Mutating a nanobody against a Xanthomonas Knr4/Smi1-like protein

The target was a Knr4/Smi1-like domain-containing protein from an unclassified Xanthomonas.

Target sequence: MDIDLATVHPGLVDAWNFTRENYPKKVACDLEPLKKIEKDCDAAFPADYLAFMGKYGGLQMRFDDPRRLLVEYSIAGNLTREACHLASIMSSKAVLEWYLRLSRPDEHYENIGARIPAKTVPIGVTEAGGEYYLIDLSDRSHGTIWRMAPENHGTWCSEGNAFLGLAAGSFTKLLTKLVTEDDLAAGKMRER

Starting nanobody, numbered sequentially along the chain: QVQLVESGGGSVQAGGSLRLSCAASGSTSSIFEMGWFRQAPGKEREGVAALFVGKGKTYYANSVKGRFTVSLDNAKNTVYLQMNSLKPEDTALYYCAAKLDDPDDGGGFDFFNYWGQGTQVTVSA

Predicted starting complex, target first:
């Protein structure tokens, strides 16, 4: 599969050029960290995500060009929608680092299990950190992108995962849904 | 490992100027990028200006370009935000933030690791 950022979302080309200029190691396009994750959780990444990571390596939004997307939450049967930030598509090395940190019990909290759902992988974050976009590798929801809000203290739940937001049905759709501040002011939000 | 303390906020008439300071202490040699952010009441936090420490390259939000200048004094480990031609819409709590170099990735972290407590700027019409 080939992916062309200029076709998928022309507005992200400038963000990738900014990334290449200021974060050159994030665009190294090394897939080996992702293969380690596939082996560790016995699941495969979607082809569109692998194509992006192999071609572009990562994407760091400018601090002053926030990108947002509509994220859908179902809490107690009630559907709510929230415009949420995405500041970075992490490099493969950062993805591996955070996958290992979040998919395993912390050494200080022996009785606490993984802090992300099984077979999910953190691939994106907000400017302040602590909020993750997870790509789902499970058979049930393969390729779905979830947003995990920071524990609220405590809005996520390691059991049941009740506070996951639906960000996109695939990585490619995640990219197409991103809007700028100007787009948001003009009422240009993609629902799906 | 890094502490950021903002100062220089205050009240000013439209068209006036203010200079904000952000003093960094601790393991400051690991700082990759310094940023200024602001949050007005009822609004989300937004980026204002940033400086990449190594190359000294600066970036500005379109809303402040030509009016605000970010600079670094390495000797004092202090980042400044010179704000000229201030407008009422510049009224906000201004935060300094630092993004560290990621030793595992060899580039900046994907998020700002440290944030100051903020300094208030109020611009009267």
């Amino acid at each position: 599969m080939d992916i062309d950022l200029a076709t998928v979302h022309p507005g992200l080309v400038d963000a990738w050029n900014f990334t290449r200029e200021n974060y050159p190691k994030k665009v190294a396009c090394d897939l080996e960290p992702l293969k380690k994750i596939e082996k560790d959780c016995d699941a495969a990444f979607p082809a569109d995500y692998l194509a992006f990571m192999g071609k572009y390596g990562g994407l760091q939004m400018r601090f002053d060009d926030p990108r947002r997307l509509l994220v859908e939450y179902s809490i107690a049967g009630n559907l709510t929608r929230e415009a949420c930030h995405l500041a970075s598509i992490m490099s493969s090395k950062a993805v591996l680092e955070w996958y290992l940190r979040l998919s395993r019990p912390d050494e200080h909290y022996e009785n606490i299990g993984a802090r992300i759902p099984a077979k999910t992988v953190p691939i994106g974050v907000t400017e302040a950190g602590g909020e993750y976009y997870l790509i789902d590798l499970s058979d049930r929801s393969h390729g779905t992108i979830w947003r995990m809000a920071p524990e609220n203290h405590g809005t996520w739940c390691s059991e049941g995962n009740a506070f996951l937001g639906l960000a996109a049905g695939s990585f490619t759709k995640l990219l197409t849904k991103l809007v700028t501040e100007d787009d948001l002011a003009a009422g240009k939000m993609r629902e799906r | 490992q890094v502490q950021l303390v903002e100062s220089g906020g205050g009240s000013v008439q439209a068209g006036g100027s203010l200079r904000l300071s952000c003093a960094a202490s601790g393991s400051t040699s690991s700082i990759f990028e310094m940023g200024w952010f602001r949050q007005a009441p009822g609004k989300e936090r937004e980026g204002v200006a940033a400086l990449f420490v190594g190359k000294g390259k600066t970036y500005y939000a379109n809303s402040v370009k030509g009016r605000f200048t970010v600079s670094l004094d390495n000797a004092k480990n202090t980042v400044y935000l010179q704000m000229n031609s201030l407008k009422p819409e510049d009224t906000a709590l201004y935060y300094c933030a630092a993004k560290l170099d990621d030793p595992d990735d060899g580039g900046g972290f994907d998020f700002f690791n440290y944030w100051g407590q903020g300094t208030q700027v109020t611009v009267s019409a």

All structures and binding outcomes described here were computed, and none was measured.

The first round combined Tyr59→Asn in CDR2 with Gly106→Tyr in CDR3. Tyr59 had rested against target Phe18, Asn22, Arg62 and Phe63 and hydrogen-bonded to Asn22, while Gly106 grazed target Lys25. The mutant was a better predicted binder and became the template, the best design so far, on which further mutations were made. Asn59 kept only the Phe63 contact, but Tyr106 lay against the target helix bearing Lys93 and Glu97, and binder Asn62 reached target Asp64. Either mutation could have supplied the gain.

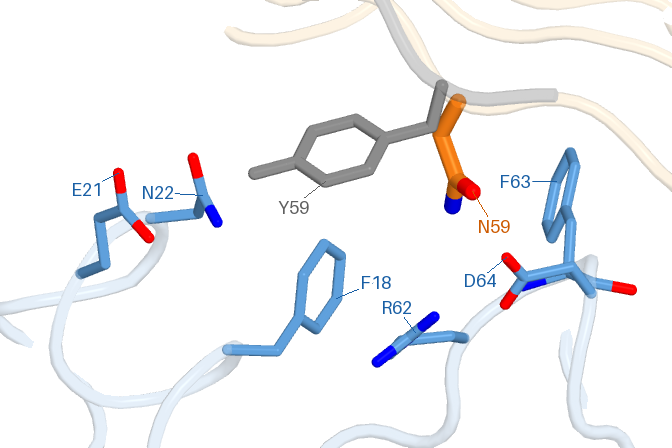
Tyr59→Asn near target Phe18, Asn22, Arg62 and Phe63, with the old side chain gray, the new one orange and target residues blue. These views use one predicted model apiece and draw its polar contacts as dashes; the description keeps to bonds found in a majority of the models.

Round two tested Lys57→Thr, at a CDR2 lysine that formed a salt bridge with target Glu21. The modelled interaction got stronger, and Thr57 was carried forward. The threonine only brushed target Asn22, but binder Asn59 and Tyr60 now hydrogen-bonded to the backbone of target Phe63 and Asp64, respectively. The shorter side chain probably let this stretch settle against the target loop.

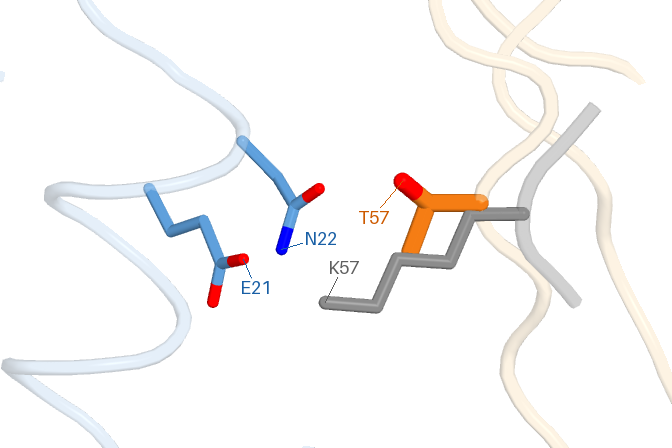
Lys57→Thr beside target Glu21 and Asn22.

Round three made Pro103→Ser, Tyr106→Leu and Asp110→Leu in CDR3. Pro103 had no lasting contact, and Tyr106 by now only skimmed target Glu97. Asp110 paired with target Lys26, hydrogen-bonded to Ser88 and Ser91, and lay against Met90 and Ala94. This design was predicted to bind more weakly and was set aside. Ser103 and Leu106 made no stable contact, while Leu110 leaned on target Tyr23 and Gly58 and kept a backbone bond to Ser88. Losing the aspartate's charge pairing was a plausible cause.

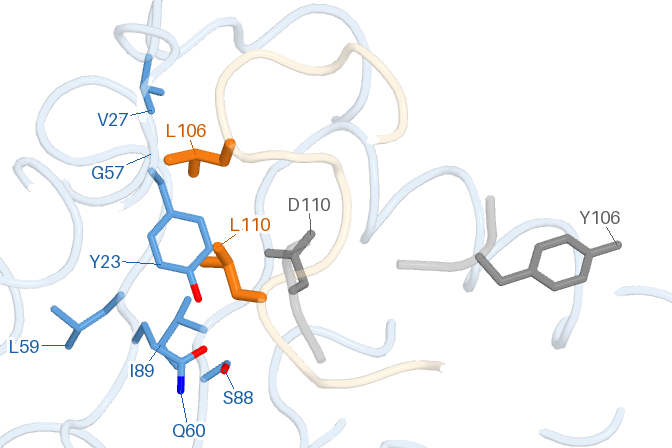
Asp110→Leu and Tyr106→Leu, with target Tyr23, Gln60, Ser88 and Ile89.

In round four, Tyr106→Leu and Asp110→Leu were joined by Asn59→Tyr, replacing an asparagine that touched target Phe18 and bonded to the Phe63 backbone. The result was a far poorer predicted binder than the template, with no reliable placement on the target. The steeper fall than in round three suggested that tyrosine suited position 59 badly, although the two designs also differed at 103.

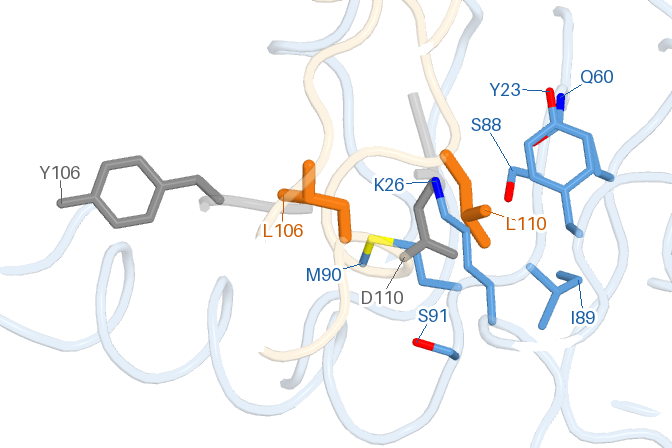
Asp110→Leu and Tyr106→Leu, with target Lys26, Ser88, Met90 and Ser91.

Round five paired Phe32→Leu in CDR1 with Phe109→Asp in CDR3. Phe32 had packed against target Tyr23, and Phe109 against Lys25, Lys26 and Ser91. The modelled interaction became much weaker. Leu32 still met Tyr23, but Asp109 barely reached Tyr23 and Lys25, and binder Asp110 lost a hydrogen bond to Ser91. The lysines' long aliphatic stems may have favored a ring over a countercharge, though Leu32 could have contributed to the loss.

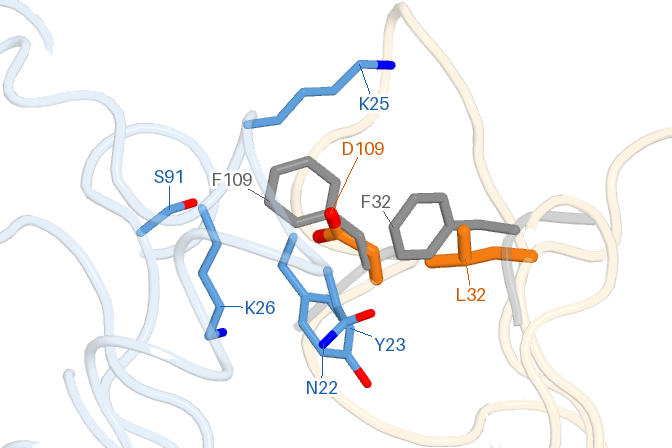
Phe109→Asp and Phe32→Leu, with target Tyr23, Lys25, Lys26 and Ser91.

Phe52→Tyr, Asp110→Thr and Phe111→Tyr came in round six. Besides the polar contacts of Asp110, these involved Phe52, which sat against target Phe18, Asn22 and Tyr23, and Phe111, nestled among target Met90, Trp98, Val125 and the Glu127–Gly129 loop. The mutant was predicted to bind far more weakly, and its position was uncertain. Added hydroxyls in snug sites or the missing charge could each have been responsible.

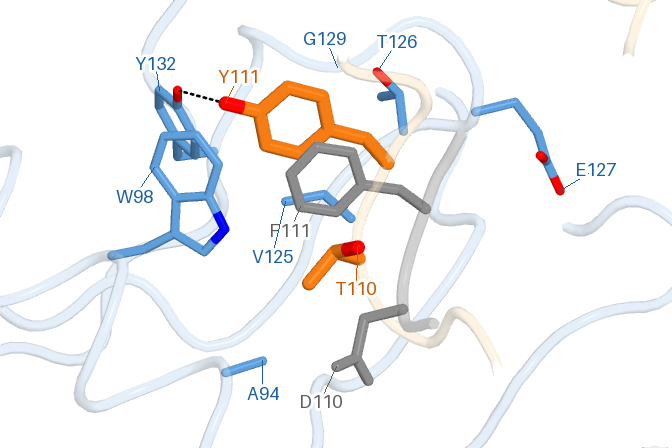
Phe111→Tyr and Asp110→Thr, with target Ala94, Trp98, Val125 and Glu127.

Round seven introduced Tyr106→Asp, Gly107→Val and Phe112→Leu. Tyr106 had grazed target Glu97, to which the Gly107 backbone hydrogen-bonded, while Phe112 packed on target Phe63 and bonded backbone to backbone with Glu127. This was a much poorer predicted binder. Asp106 and Val107 found contacts around the target's Lys93–Glu97 helix, but the bond from position 107 was gone and Leu112 scarcely touched Glu127. The new packing apparently could not replace the lost anchoring.

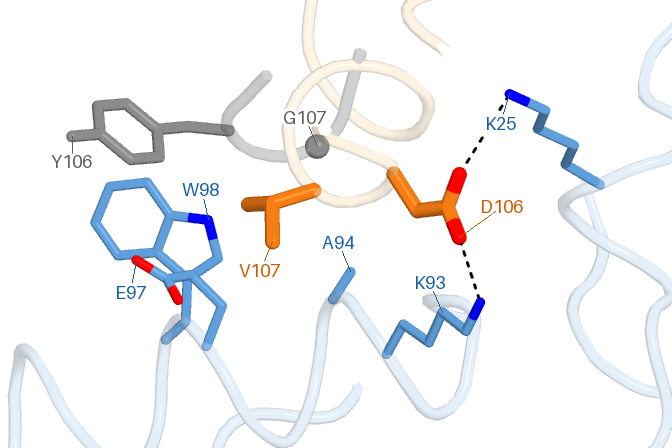
Tyr106→Asp and Gly107→Val near target Lys25, Lys93, Ala94 and Glu97, with the old binder laid onto the new pose.

Round eight tried Glu33→Asp in CDR1 and Asp101→Lys in CDR3. Glu33 had hydrogen-bonded to target Tyr23, and Asp101 had formed a salt bridge with target Lys25. The modelled interaction weakened sharply, leaving no dependable pose. Lysine facing lysine would be expected to repel, and the shorter Asp33 may have fallen short of Tyr23, but the effects were not separated.

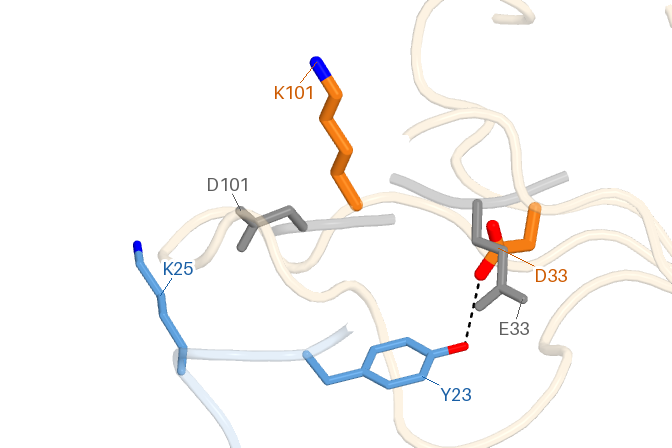
Glu33→Asp and Asp101→Lys, with target Tyr23 and Lys25.

Round nine made Ala50→Ile, at a CDR2 alanine in contact with target Phe63. The design was predicted to bind much more weakly and could not be placed with confidence. The branched side chain probably took up space that the target's ring needed.

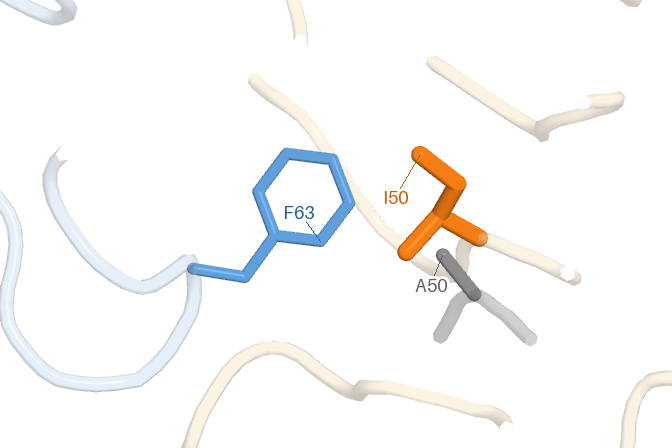
Ala50→Ile beside target Phe63.

Round ten examined Thr57→Tyr, where the threonine lightly touched target Asn22. The mutant was a far poorer predicted binder. Tyr57 packed on Asn22 and hydrogen-bonded to target Arg62, yet binder Asn59 lost its bond to the Phe63 backbone. That bond had also been absent with Lys57, suggesting that large residues here disturbed the neighboring fit.

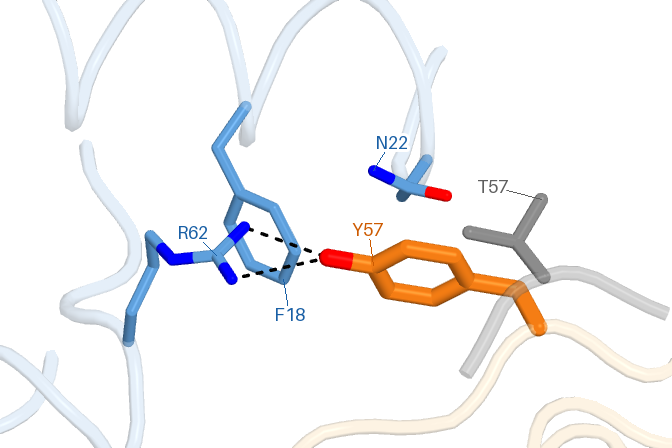
Thr57→Tyr among target Phe18, Asn22 and Arg62.

Round eleven combined Asp105→Glu, Tyr106→Asp and Asp110→Ser. Asp105 and Tyr106 had only brushed target Glu97, whereas Asp110 engaged Lys26, Ser88 and Ser91. The modelled interaction got far weaker. Glu105 made no lasting contact, and Asp106 stayed at the edge of Glu97. Ser110 hydrogen-bonded to Lys26 and touched Met90, but lacked the salt bridge and the bonds to both serines. That loss was the likeliest cause, although it was not isolated.

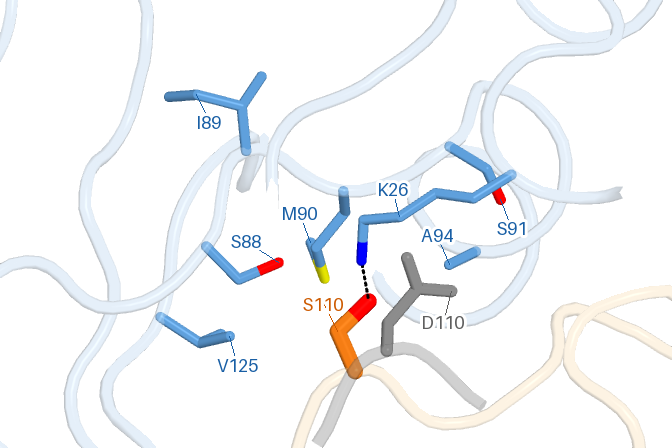
Asp110→Ser among target Lys26, Ser88, Met90 and Ser91.

In round twelve, Asp105→Tyr changed that same marginal aspartate, and Phe111→Trp changed the ring lodged by target Trp98 and Val125. The design was a poorer predicted binder. Tyr105 found no steady partner, and Trp111 kept the old contacts except Glu127. The larger ring may have fitted less well, but the contacts offered little explanation.

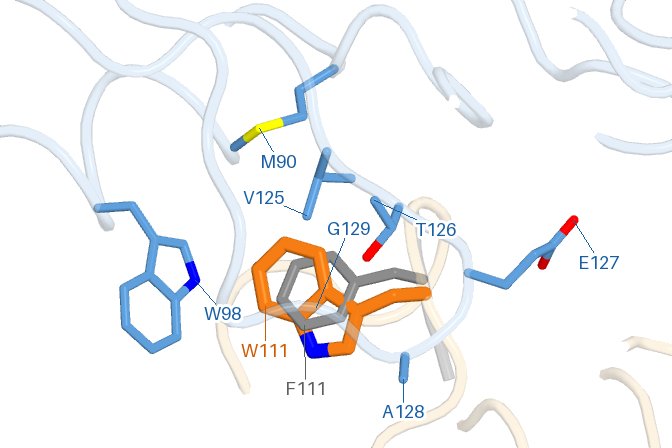
Phe111→Trp among target Met90, Trp98, Val125 and Glu127.

Round thirteen brought Asn59→Asp, Asp104→Asn and Phe109→Trp. Asn59 had touched target Phe18 and bonded to the Phe63 backbone, Asp104 had skimmed Glu97, and Phe109 had covered Lys25, Lys26 and Ser91. The mutant was predicted to bind more tightly and became the new template. Asp59 hydrogen-bonded to the backbone of both Phe63 and Asp64, despite the latter's like charge, while Asn104 and Trp109 kept their predecessors' partners. Better backbone bonding, less negative charge near Glu97 or a broader ring could each have helped.

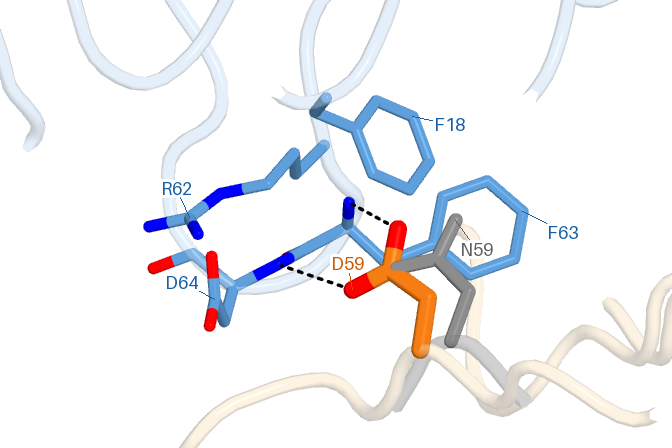
Asn59→Asp beside target Phe18, Arg62, Phe63 and Asp64.

Round fourteen tested Asp59→Ala, at the aspartate that lay against target Arg62 and bonded to the Phe63–Asp64 backbone. The modelled interaction became much weaker. Ala59 hardly touched Phe63, binder Tyr60 and Asn62 lost contacts with Asp64, and the salt bridge from binder Glu44 to target Arg68 disappeared. A short polar side chain at 59 thus seemed to hold this edge of the interface together.

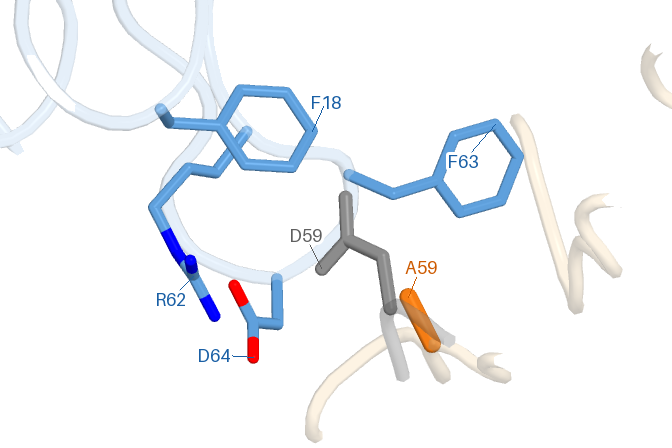
Asp59→Ala beside target Arg62, Phe63 and Asp64.

Round fifteen made Phe52→Leu and Phe112→Met, replacing the ring against target Phe18, Asn22 and Tyr23 and the ring against target Phe63. This design was predicted to bind more weakly than the template. Leu52 retained only Asn22, and Met112 only the backbone bond to Glu127. Both had lost aromatic partners, which probably explained the decline, though their shares were unknown.

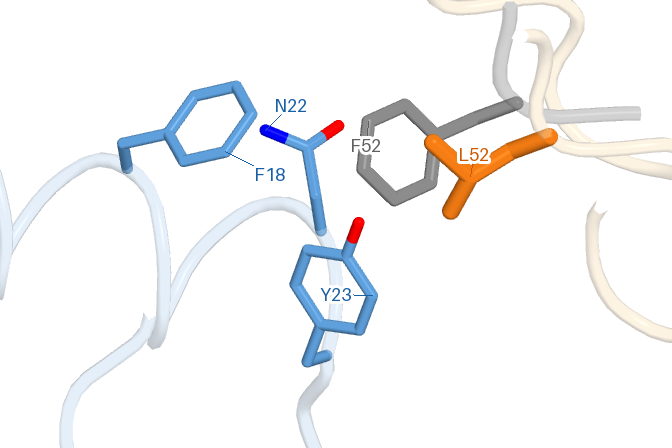
Phe52→Leu near target Phe18, Asn22 and Tyr23.

The best design overall was that of round thirteen, carrying Lys57→Thr, Tyr59→Asp, Asp104→Asn, Gly106→Tyr and Phe109→Trp. It was a far better predicted binder than the starting nanobody, with a confidently modelled interface.

Final sequence: QVQLVESGGGSVQAGGSLRLSCAASGSTSSIFEMGWFRQAPGKEREGVAALFVGKGTTDYANSVKGRFTVSLDNAKNTVYLQMNSLKPEDTALYYCAAKLDDPNDYGGWDFFNYWGQGTQVTVSA

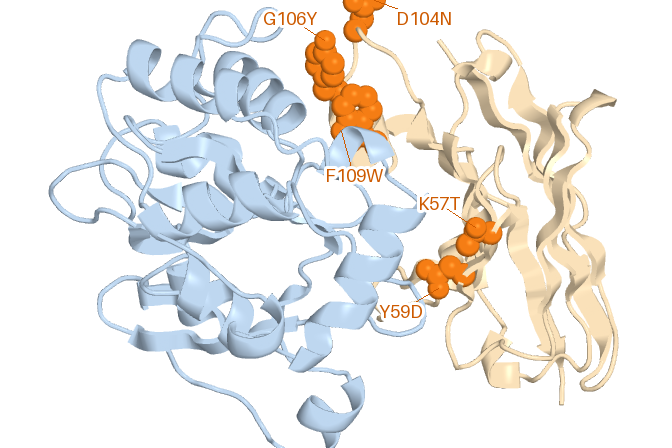
The final complex, with the target pale blue, the binder pale orange and the side chains that differ from the start as orange spheres.

Against the target's Arg62–Asp64 loop, the predictions favored a short hydrogen-bond acceptor at binder position 59, a compact threonine at 57 and an alanine at 50 that left room for target Phe63. Bulk at 50 or 57, and alanine at 59, were disfavored even as single mutations.

The other preferences rested on combined mutations and were less certain. The predictions favored phenylalanine at binder position 52 against target Phe18 and Tyr23, at 111 against Trp98 and Val125, and at 112 against Phe63. They favored an aromatic ring at 109 across target Lys25 and Lys26, with aspartates at 101 and 110 to pair with those lysines, along with Phe32 and Glu33 beside target Tyr23 and Tyr106 and Gly107 by the Glu97 helix. Designs that gave up these rings or reversed or removed these charges were consistently poorer predicted binders.